# Shaping a helical minibinder against a DUF1273 family protein

We begin with a 65-residue minibinder that lays two helices against its target, a DUF1273 family protein from Actinomycetes.

Target sequence: MRIAITGHRDLDETTTARVDAAIRELLRDHGTRDIVGVSCLADGADQIFARAVLELGGRLEVIVPATGYAAALGARARRGFEELKARAAVVLPLRHPRPGPGPYREAGLAMLARVDRLIAVWDGAPARGRGGTAEVVEYARRQKMDVQVIWPAGATRTGAPAT

Starting design: MDPIERELERILEILGRILAEILKELERRGNEDPELDAIIKAIVKLYIAVAIIQKAHRREQRRRQ

The predicted pose of the binder on its target:
């Protein structure tokens, strides 16, 4: 089973824990043998997914959208990126010179081309531009791909007002 | 697995191994080498193209069933 991940990066700590549990449950339901996870290793959902795949005995494949991608992450996410990439079975660097919406869109399409299923950690908000979670989900659905949406009850994004 | 699917998967495995070796060599050269960069870009394009063909083949198999 080849599974891609897309999702919001700005998850709060409680949402992160709930997303982690939901991803692991979903992966166990599909059986852990022969799982291949495909990710760009962005902060948040991507790295949660990648860790879960490896810990459940699956294989990780990484698409690097641009040469400056890791440097554009926060310090914690950058460390996670380097650690997880080192454990990947395949690394596909797209070699774009700078990160940005264009390279992110290309990475998303390349990821979807190689998988049977998409996991989306997504609040359902419409796309605001290129390279985001909503755009990847929209494309996958137009291609009639199986999309598994995860947004735990009461989930919030980092920086959202408490209500 | 049908014979075409098997051969497409084998091609992806070969391209992945070649890419891994070239990435190791790029790292040994300090992560900057225009010739290796061009080769990496070409292999990545081939990998993606084969993956697209594989997915299109799977879609065609589903329609015939």
């Amino acid at each position: 089973m080849r599974i891609a991940i897309t999702g919001h990066r700005d998850l709060d700590e409680t949402t992160t824990a709930r997303v982690d549990a939901a991803i692991r449950e979903l992966l166990r339901d599909h059986g852990t043998r022969d799982i291949v996870g495909v990710s760009c290793l962005a902060d948040g959902a991507d790295q949660i997914f990648a860790r879960a795949v490896l810990e459940l005995g699956g294989r990780l494949e990484v698409i690097v959208p641009a040469t400056g991608y890791a440097a554009a992450l926060g310090a914690r996410a950058r460390r996670g990126f380097e650690e997880l990439k080192a454990r990947a079975a395949v690394v596909l660097p797209l070699r774009h010179p700078r990160p940005g919406p264009g390279p992110y869109r290309e990475a998303g399409l390349a990821m979807l081309a190689r998988v049977d299923r998409l996991i989306a950690v997504w609040d359902g908000a419409p796309a605001r531009g290129r390279g985001g979670t909503a755009e990847v989900v929209e494309y996958a659905r137009r291609q009639k791909m199986d999309v598994q949406v995860i947004w735990p009850a009461g989930a919030t994004r980092t920086g959202a007002p408490a209500t | 697995m049908d014979p075409i699917e098997r051969e497409l998967e084998r091609i992806l495995e070969i391209l992945g191994r070649i890419l891994a070796e070239i990435l190791k060599e790029l790292e040994r050269r300090g992560n900057e080498d225009p010739e290796l960069d061009a080769i990496i870009k070409a292999i990545v394009k081939l990998y993606i193209a084969v993956a697209i063909i594989q997915k299109a083949h799977r879609r065609e198999q589903r329609r015939r069933q």

The binder's first helix touches target Leu92 and Pro93, on a strand. Its second helix reaches from target Arg95, in a loop, across that strand to the helix bearing target Arg114, and on to target Asp116.

All structures and binding effects here are computed estimates, with no experiment behind them. Each step alters the best design so far, which we call the template.

## Ala51 to Met

We first replace binder Ala51, which rests against target Arg114, with methionine. This is predicted to impair binding. The variant has no reliable placement on the target, so we can only infer that a long side chain finds too little room here.

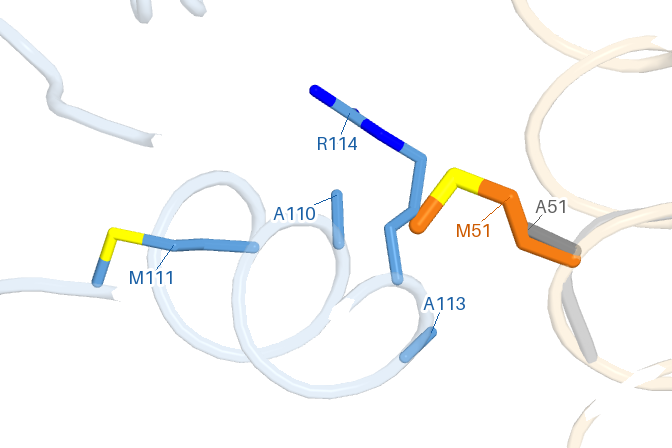
Ala51 to Met, overlaid on the template's pose, with the old side chain gray, the new one orange, and target Ala110, Met111, Ala113 and Arg114 blue. The close-ups each come from a single predicted structure, whose polar contacts are dashed; the discussion ignores those that don't recur across predictions.

## Tyr47 to Phe

Binder Tyr47 lies against target Leu92 and Arg114, and phenylalanine keeps its ring without the hydroxyl. The prediction is impaired binding, with no dependable pose. That suggests a role for the hydroxyl, although the template's contacts show no hydrogen bond to account for it.

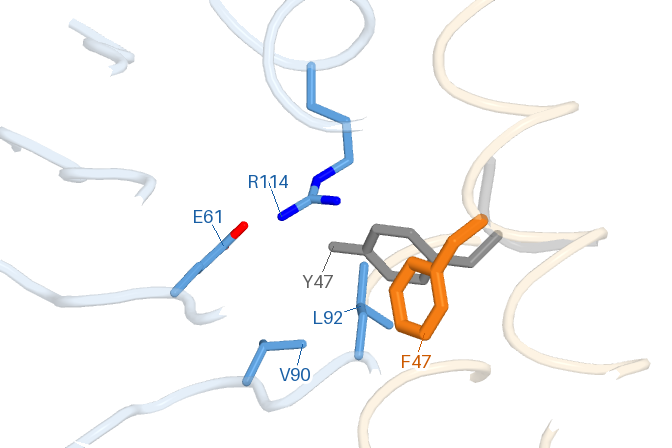
Tyr47 to Phe, overlaid on the template's pose near target Leu92 and Arg114.

## Tyr47 to His and Lys55 to Leu

Now the same tyrosine becomes histidine, while binder Lys55, which hydrogen-bonds to the backbone of target Leu112, becomes leucine. Together they are predicted to impair binding, and the pose is uncertain. Histidine offers less packing surface and leucine's side chain cannot donate a hydrogen bond, so either could be responsible.

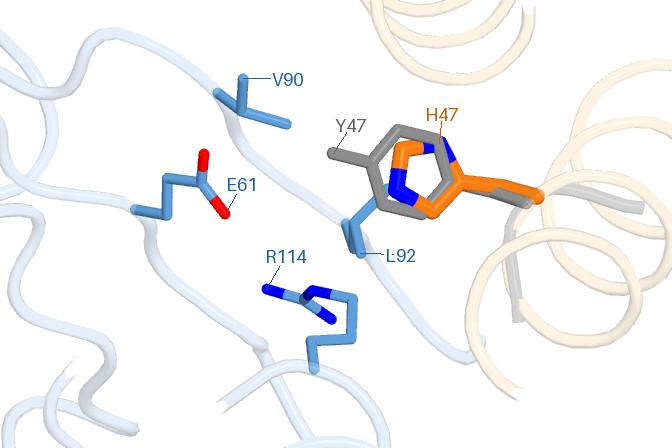
Tyr47 to His, laid onto the template's pose beside target Leu92 and Arg114.

## Arg58 to Glu and Arg59 to Lys

Binder Arg58 forms a salt bridge with target Asp116, while its neighbor Arg59 has no consistent partner. Replacing them with glutamate and lysine is predicted to impair binding. No clear arrangement emerges. Repulsion between the new glutamate and the target's aspartate is plausible, but this step does not isolate it.

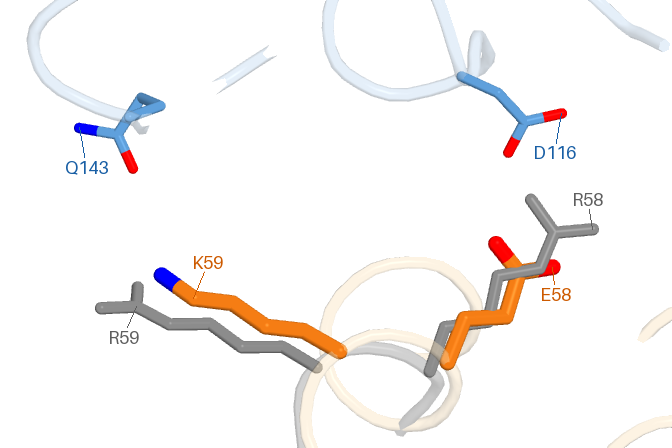
Arg58 to Glu and Arg59 to Lys, overlaid on the template's pose with target Asp116 and Gln143.

## Leu19 to Tyr and Lys41 to Gly

Here binder Leu19, touching target Leu92, grows to tyrosine, and binder Lys41, lying along target Arg95, shrinks to glycine. Predicted binding is impaired, and the binder's position is unresolved. Tyrosine may crowd the strand, or glycine may give up packing and loosen the helix.

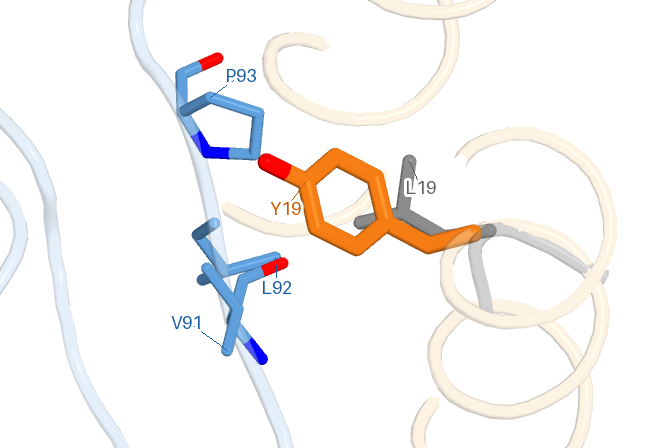
Leu19 to Tyr, laid onto the template's pose near target Val91, Leu92 and Pro93.

## Gly16 to Leu

Gly16, in the binder's first helix, makes no regular contact with the target. Leucine in its place is predicted to improve binding, and this variant becomes the template.

The new side chain packs against target Val90. Elsewhere, binder Glu9 gains a salt bridge and binder Tyr47 a hydrogen bond, both to target Arg114, while binder Ala51 now meets target Ala113. Leucine probably extends the hydrophobic contact along the strand, and it may also steady the helix, since glycine is a poor helix former.

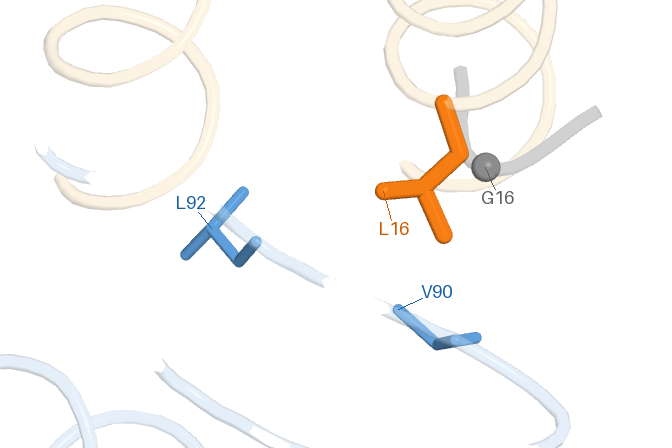
Gly16 to Leu, with target Val90 and Leu92.

## Asp37 to Glu and Lys41 to Pro

Both of these binder residues engage target Arg95, Asp37 through a salt bridge and Lys41 through packing. With glutamate and proline in their places, binding is predicted to be severely impaired, and there is no trustworthy pose. Proline is the natural suspect because it disrupts helical hydrogen bonding, though the longer acid may contribute.

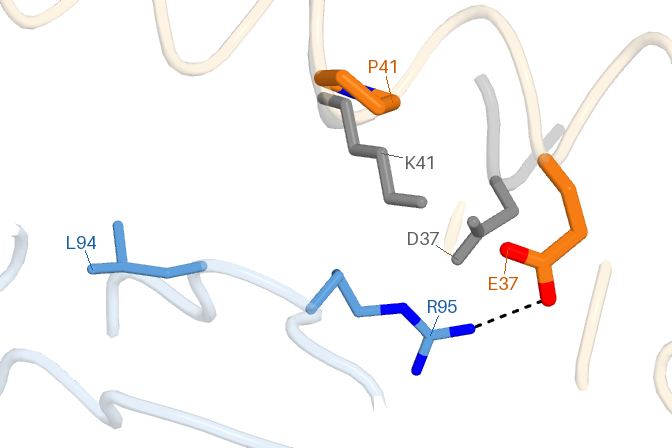
Asp37 to Glu and Lys41 to Pro, with target Leu94 and Arg95.

## Val44 to Tyr

Binder Val44 sits against target Leu92, and we exchange it for the much larger tyrosine. The replacement is predicted to impair binding.

Tyrosine touches target Leu92, Leu94, Glu106 and Ala110, and hydrogen-bonds to that glutamate. However, binder Lys41 loses its packing with target Arg95, as does binder Lys55 with target Ala113. The ring may win its local contacts at the expense of how the whole helix sits.

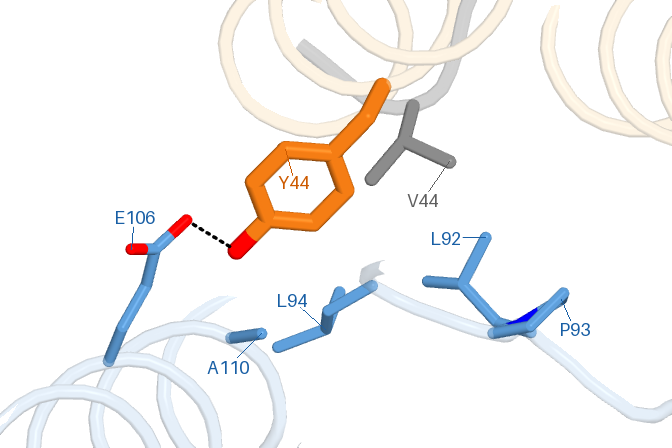
Val44 to Tyr, among target Leu92, Pro93, Leu94, Glu106 and Ala110.

## Leu23 to Phe

Next, phenylalanine replaces binder Leu23, which leans on target Pro93. Binding is impaired in the prediction. The ring still meets that proline, but binder Val44 loses touch with target Leu92. Perhaps the extra bulk shifts the helices without finding a new partner.

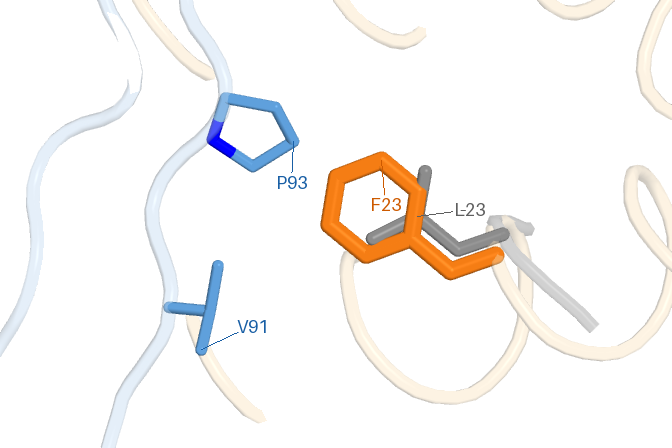
Leu23 to Phe, with target Val91 and Pro93.

## Lys41 to Glu and Ala51 to Arg

Binder Lys41, alongside target Arg95 in the starting design, becomes glutamate, and binder Ala51, against target Ala113 and Arg114, becomes arginine. This pair is predicted to impair binding sharply, leaving no credible placement. A bulky positive group beside target Arg114 could both crowd and repel it, but the charge reversal at binder position 41 may share the blame.

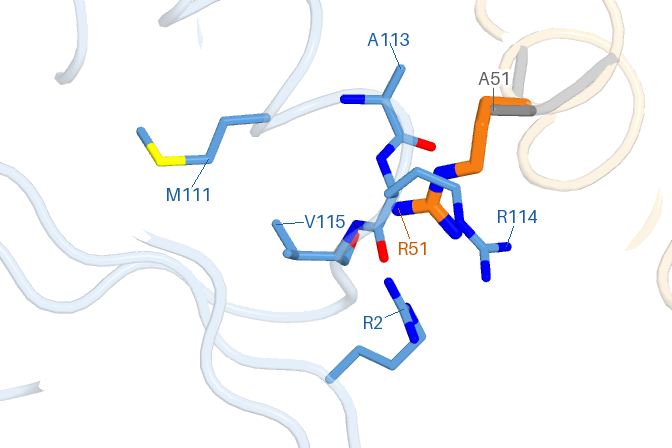
Ala51 to Arg, overlaid on the template's pose near target Ala113, Arg114 and Val115.

## Ala51 to Asp and Lys55 to Gln

This step puts aspartate at the same alanine, facing target Ala113 and Arg114. Glutamine replaces binder Lys55, which touches target Ala113 and hydrogen-bonds to the backbone of target Leu112 and Val115. Predicted binding is greatly impaired, and the pose is again uncertain. The site may be too tight even for an acid near arginine, or the shorter, neutral glutamine may serve the backbone carbonyls poorly.

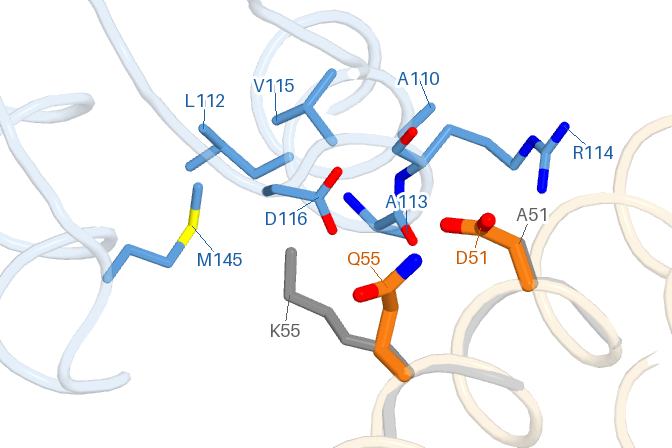
Ala51 to Asp and Lys55 to Gln, laid onto the template's pose with target Leu112, Ala113, Arg114 and Val115.

## Ile40 to Tyr and Ile52 to Ala

Binder Ile40 rests against target Arg95, while binder Ile52 only grazes target Ala113. Changing them to tyrosine and alanine is predicted to improve binding substantially, and both replacements join Leu16 in the template.

Binder Tyr40 packs against target Pro93 and Arg95 and hydrogen-bonds to the proline's backbone, while binder Ala52 remains marginal. Target Arg95 also gains packing from binder Leu26, a hydrogen bond from binder Asn31, and another to its backbone from binder Lys41. Binder Val44 loses contact with target Leu92. The new network points toward the tyrosine, although we cannot divide the credit from this pair.

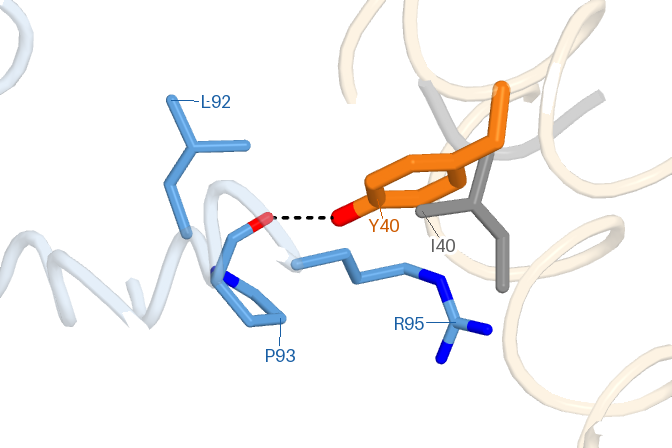
Ile40 to Tyr, with target Leu92, Pro93 and Arg95.

## Leu19 to Ala

In this template, binder Leu19 just brushes target Leu92. Trimming it to alanine leaves predicted binding essentially unchanged, so the template keeps leucine. Alanine makes similarly faint contact, and binder Val44 regains target Leu92. The leucine's bulk appears dispensable.

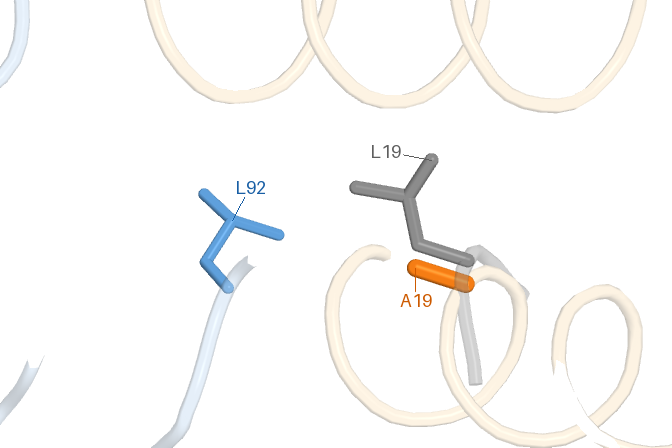
Leu19 to Ala, beside target Leu92.

## Leu26 to Glu

Binder Leu26 lies against target Arg95, and glutamate brings an opposite charge to that arginine. The replacement is predicted to impair binding.

A salt bridge does form, but binder Asn31 loses its hydrogen bond to the arginine, and binder Leu23 loses its packing with target Pro93. An acid is costly to pull out of water, and the new bridge probably does not repay that cost and the lost contacts.

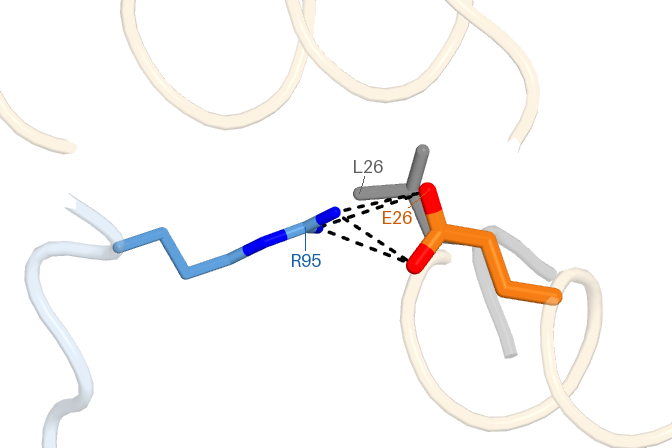
Leu26 to Glu, beside target Arg95.

## Tyr40 to Phe

Binder Tyr40 contacts target Pro93 and Arg95, with its hydroxyl bonded to the proline's backbone. Phenylalanine removes only that hydroxyl, and is predicted to impair binding heavily. The ring still packs against both target residues, but the hydrogen bond is gone. This clean comparison suggests that the bond supplies much of the tyrosine's value.

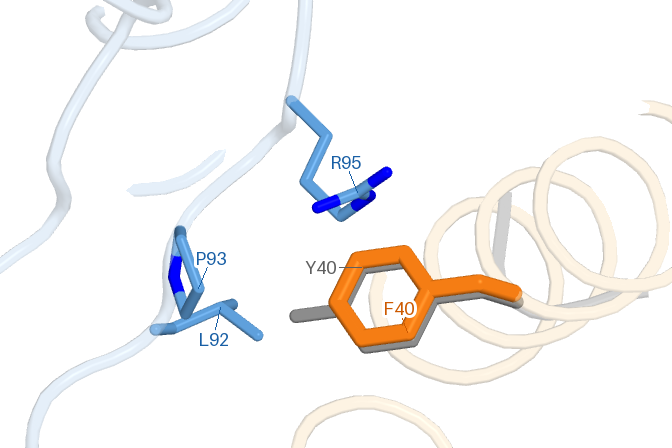
Tyr40 to Phe, with target Leu92, Pro93 and Arg95.

## Glu21 to Arg and Ile43 to Val

Neither binder Glu21 nor binder Ile43 keeps any sustained contact with the target. With arginine and valine there, predicted binding stays about level, and the template is retained. The new residues find no lasting partners either, which likely explains the tolerance.

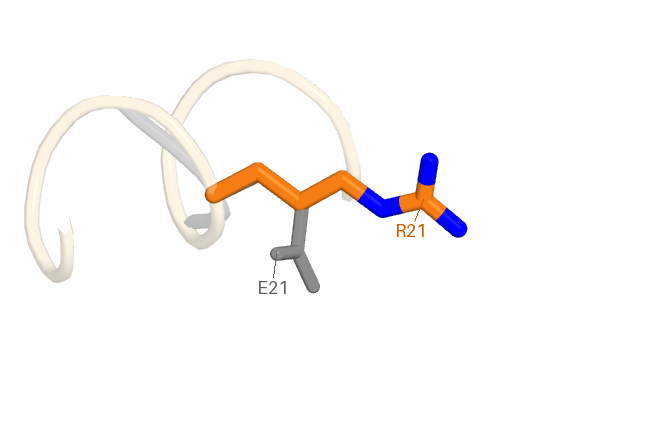
Glu21 to Arg, with no target residue close enough to draw.

## What this target wants from a binder

The best design overall carries Gly16 to Leu, Ile40 to Tyr and Ile52 to Ala. It is predicted to bind far better than the starting design, and its interface is modeled with confidence.

Final design: MDPIERELERILEILLRILAEILKELERRGNEDPELDAIYKAIVKLYIAVAAIQKAHRREQRRRQ

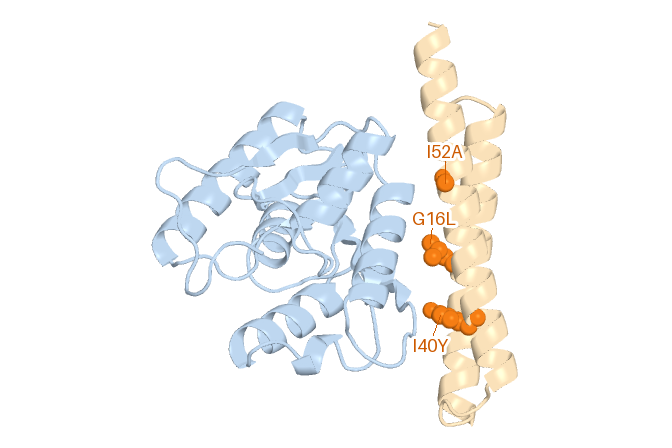
The whole final complex, with the target pale blue, the binder pale orange, and the side chains that differ from the start as orange spheres.

Around target Pro93 and Arg95, the predictions favor tyrosine at binder position 40, with a ring for packing and a hydroxyl for the backbone. They prefer leucine to phenylalanine at binder position 23 and to glutamate at 26. Binder Asn31, Asp37 and Lys41 supply the surrounding polar contacts, and farther along the strand, binder Leu16 gives target Val90 a hydrophobic partner.

Around target Arg114, they favor tyrosine at binder position 47 and a small alanine at 51, with binder Glu9, Leu12 and Gln54 also engaging that arginine. Beyond it, they favor keeping long, positive side chains: binder Lys55 and Arg59 for the target's backbone, and binder Arg58 for target Asp116. The evidence for those positions comes only from paired replacements.

The predictions argue against extra bulk at binder positions 23, 44 and 51 and, less directly, against helix breakers at 41. They favor a new contact when the surrounding interface stays largely intact.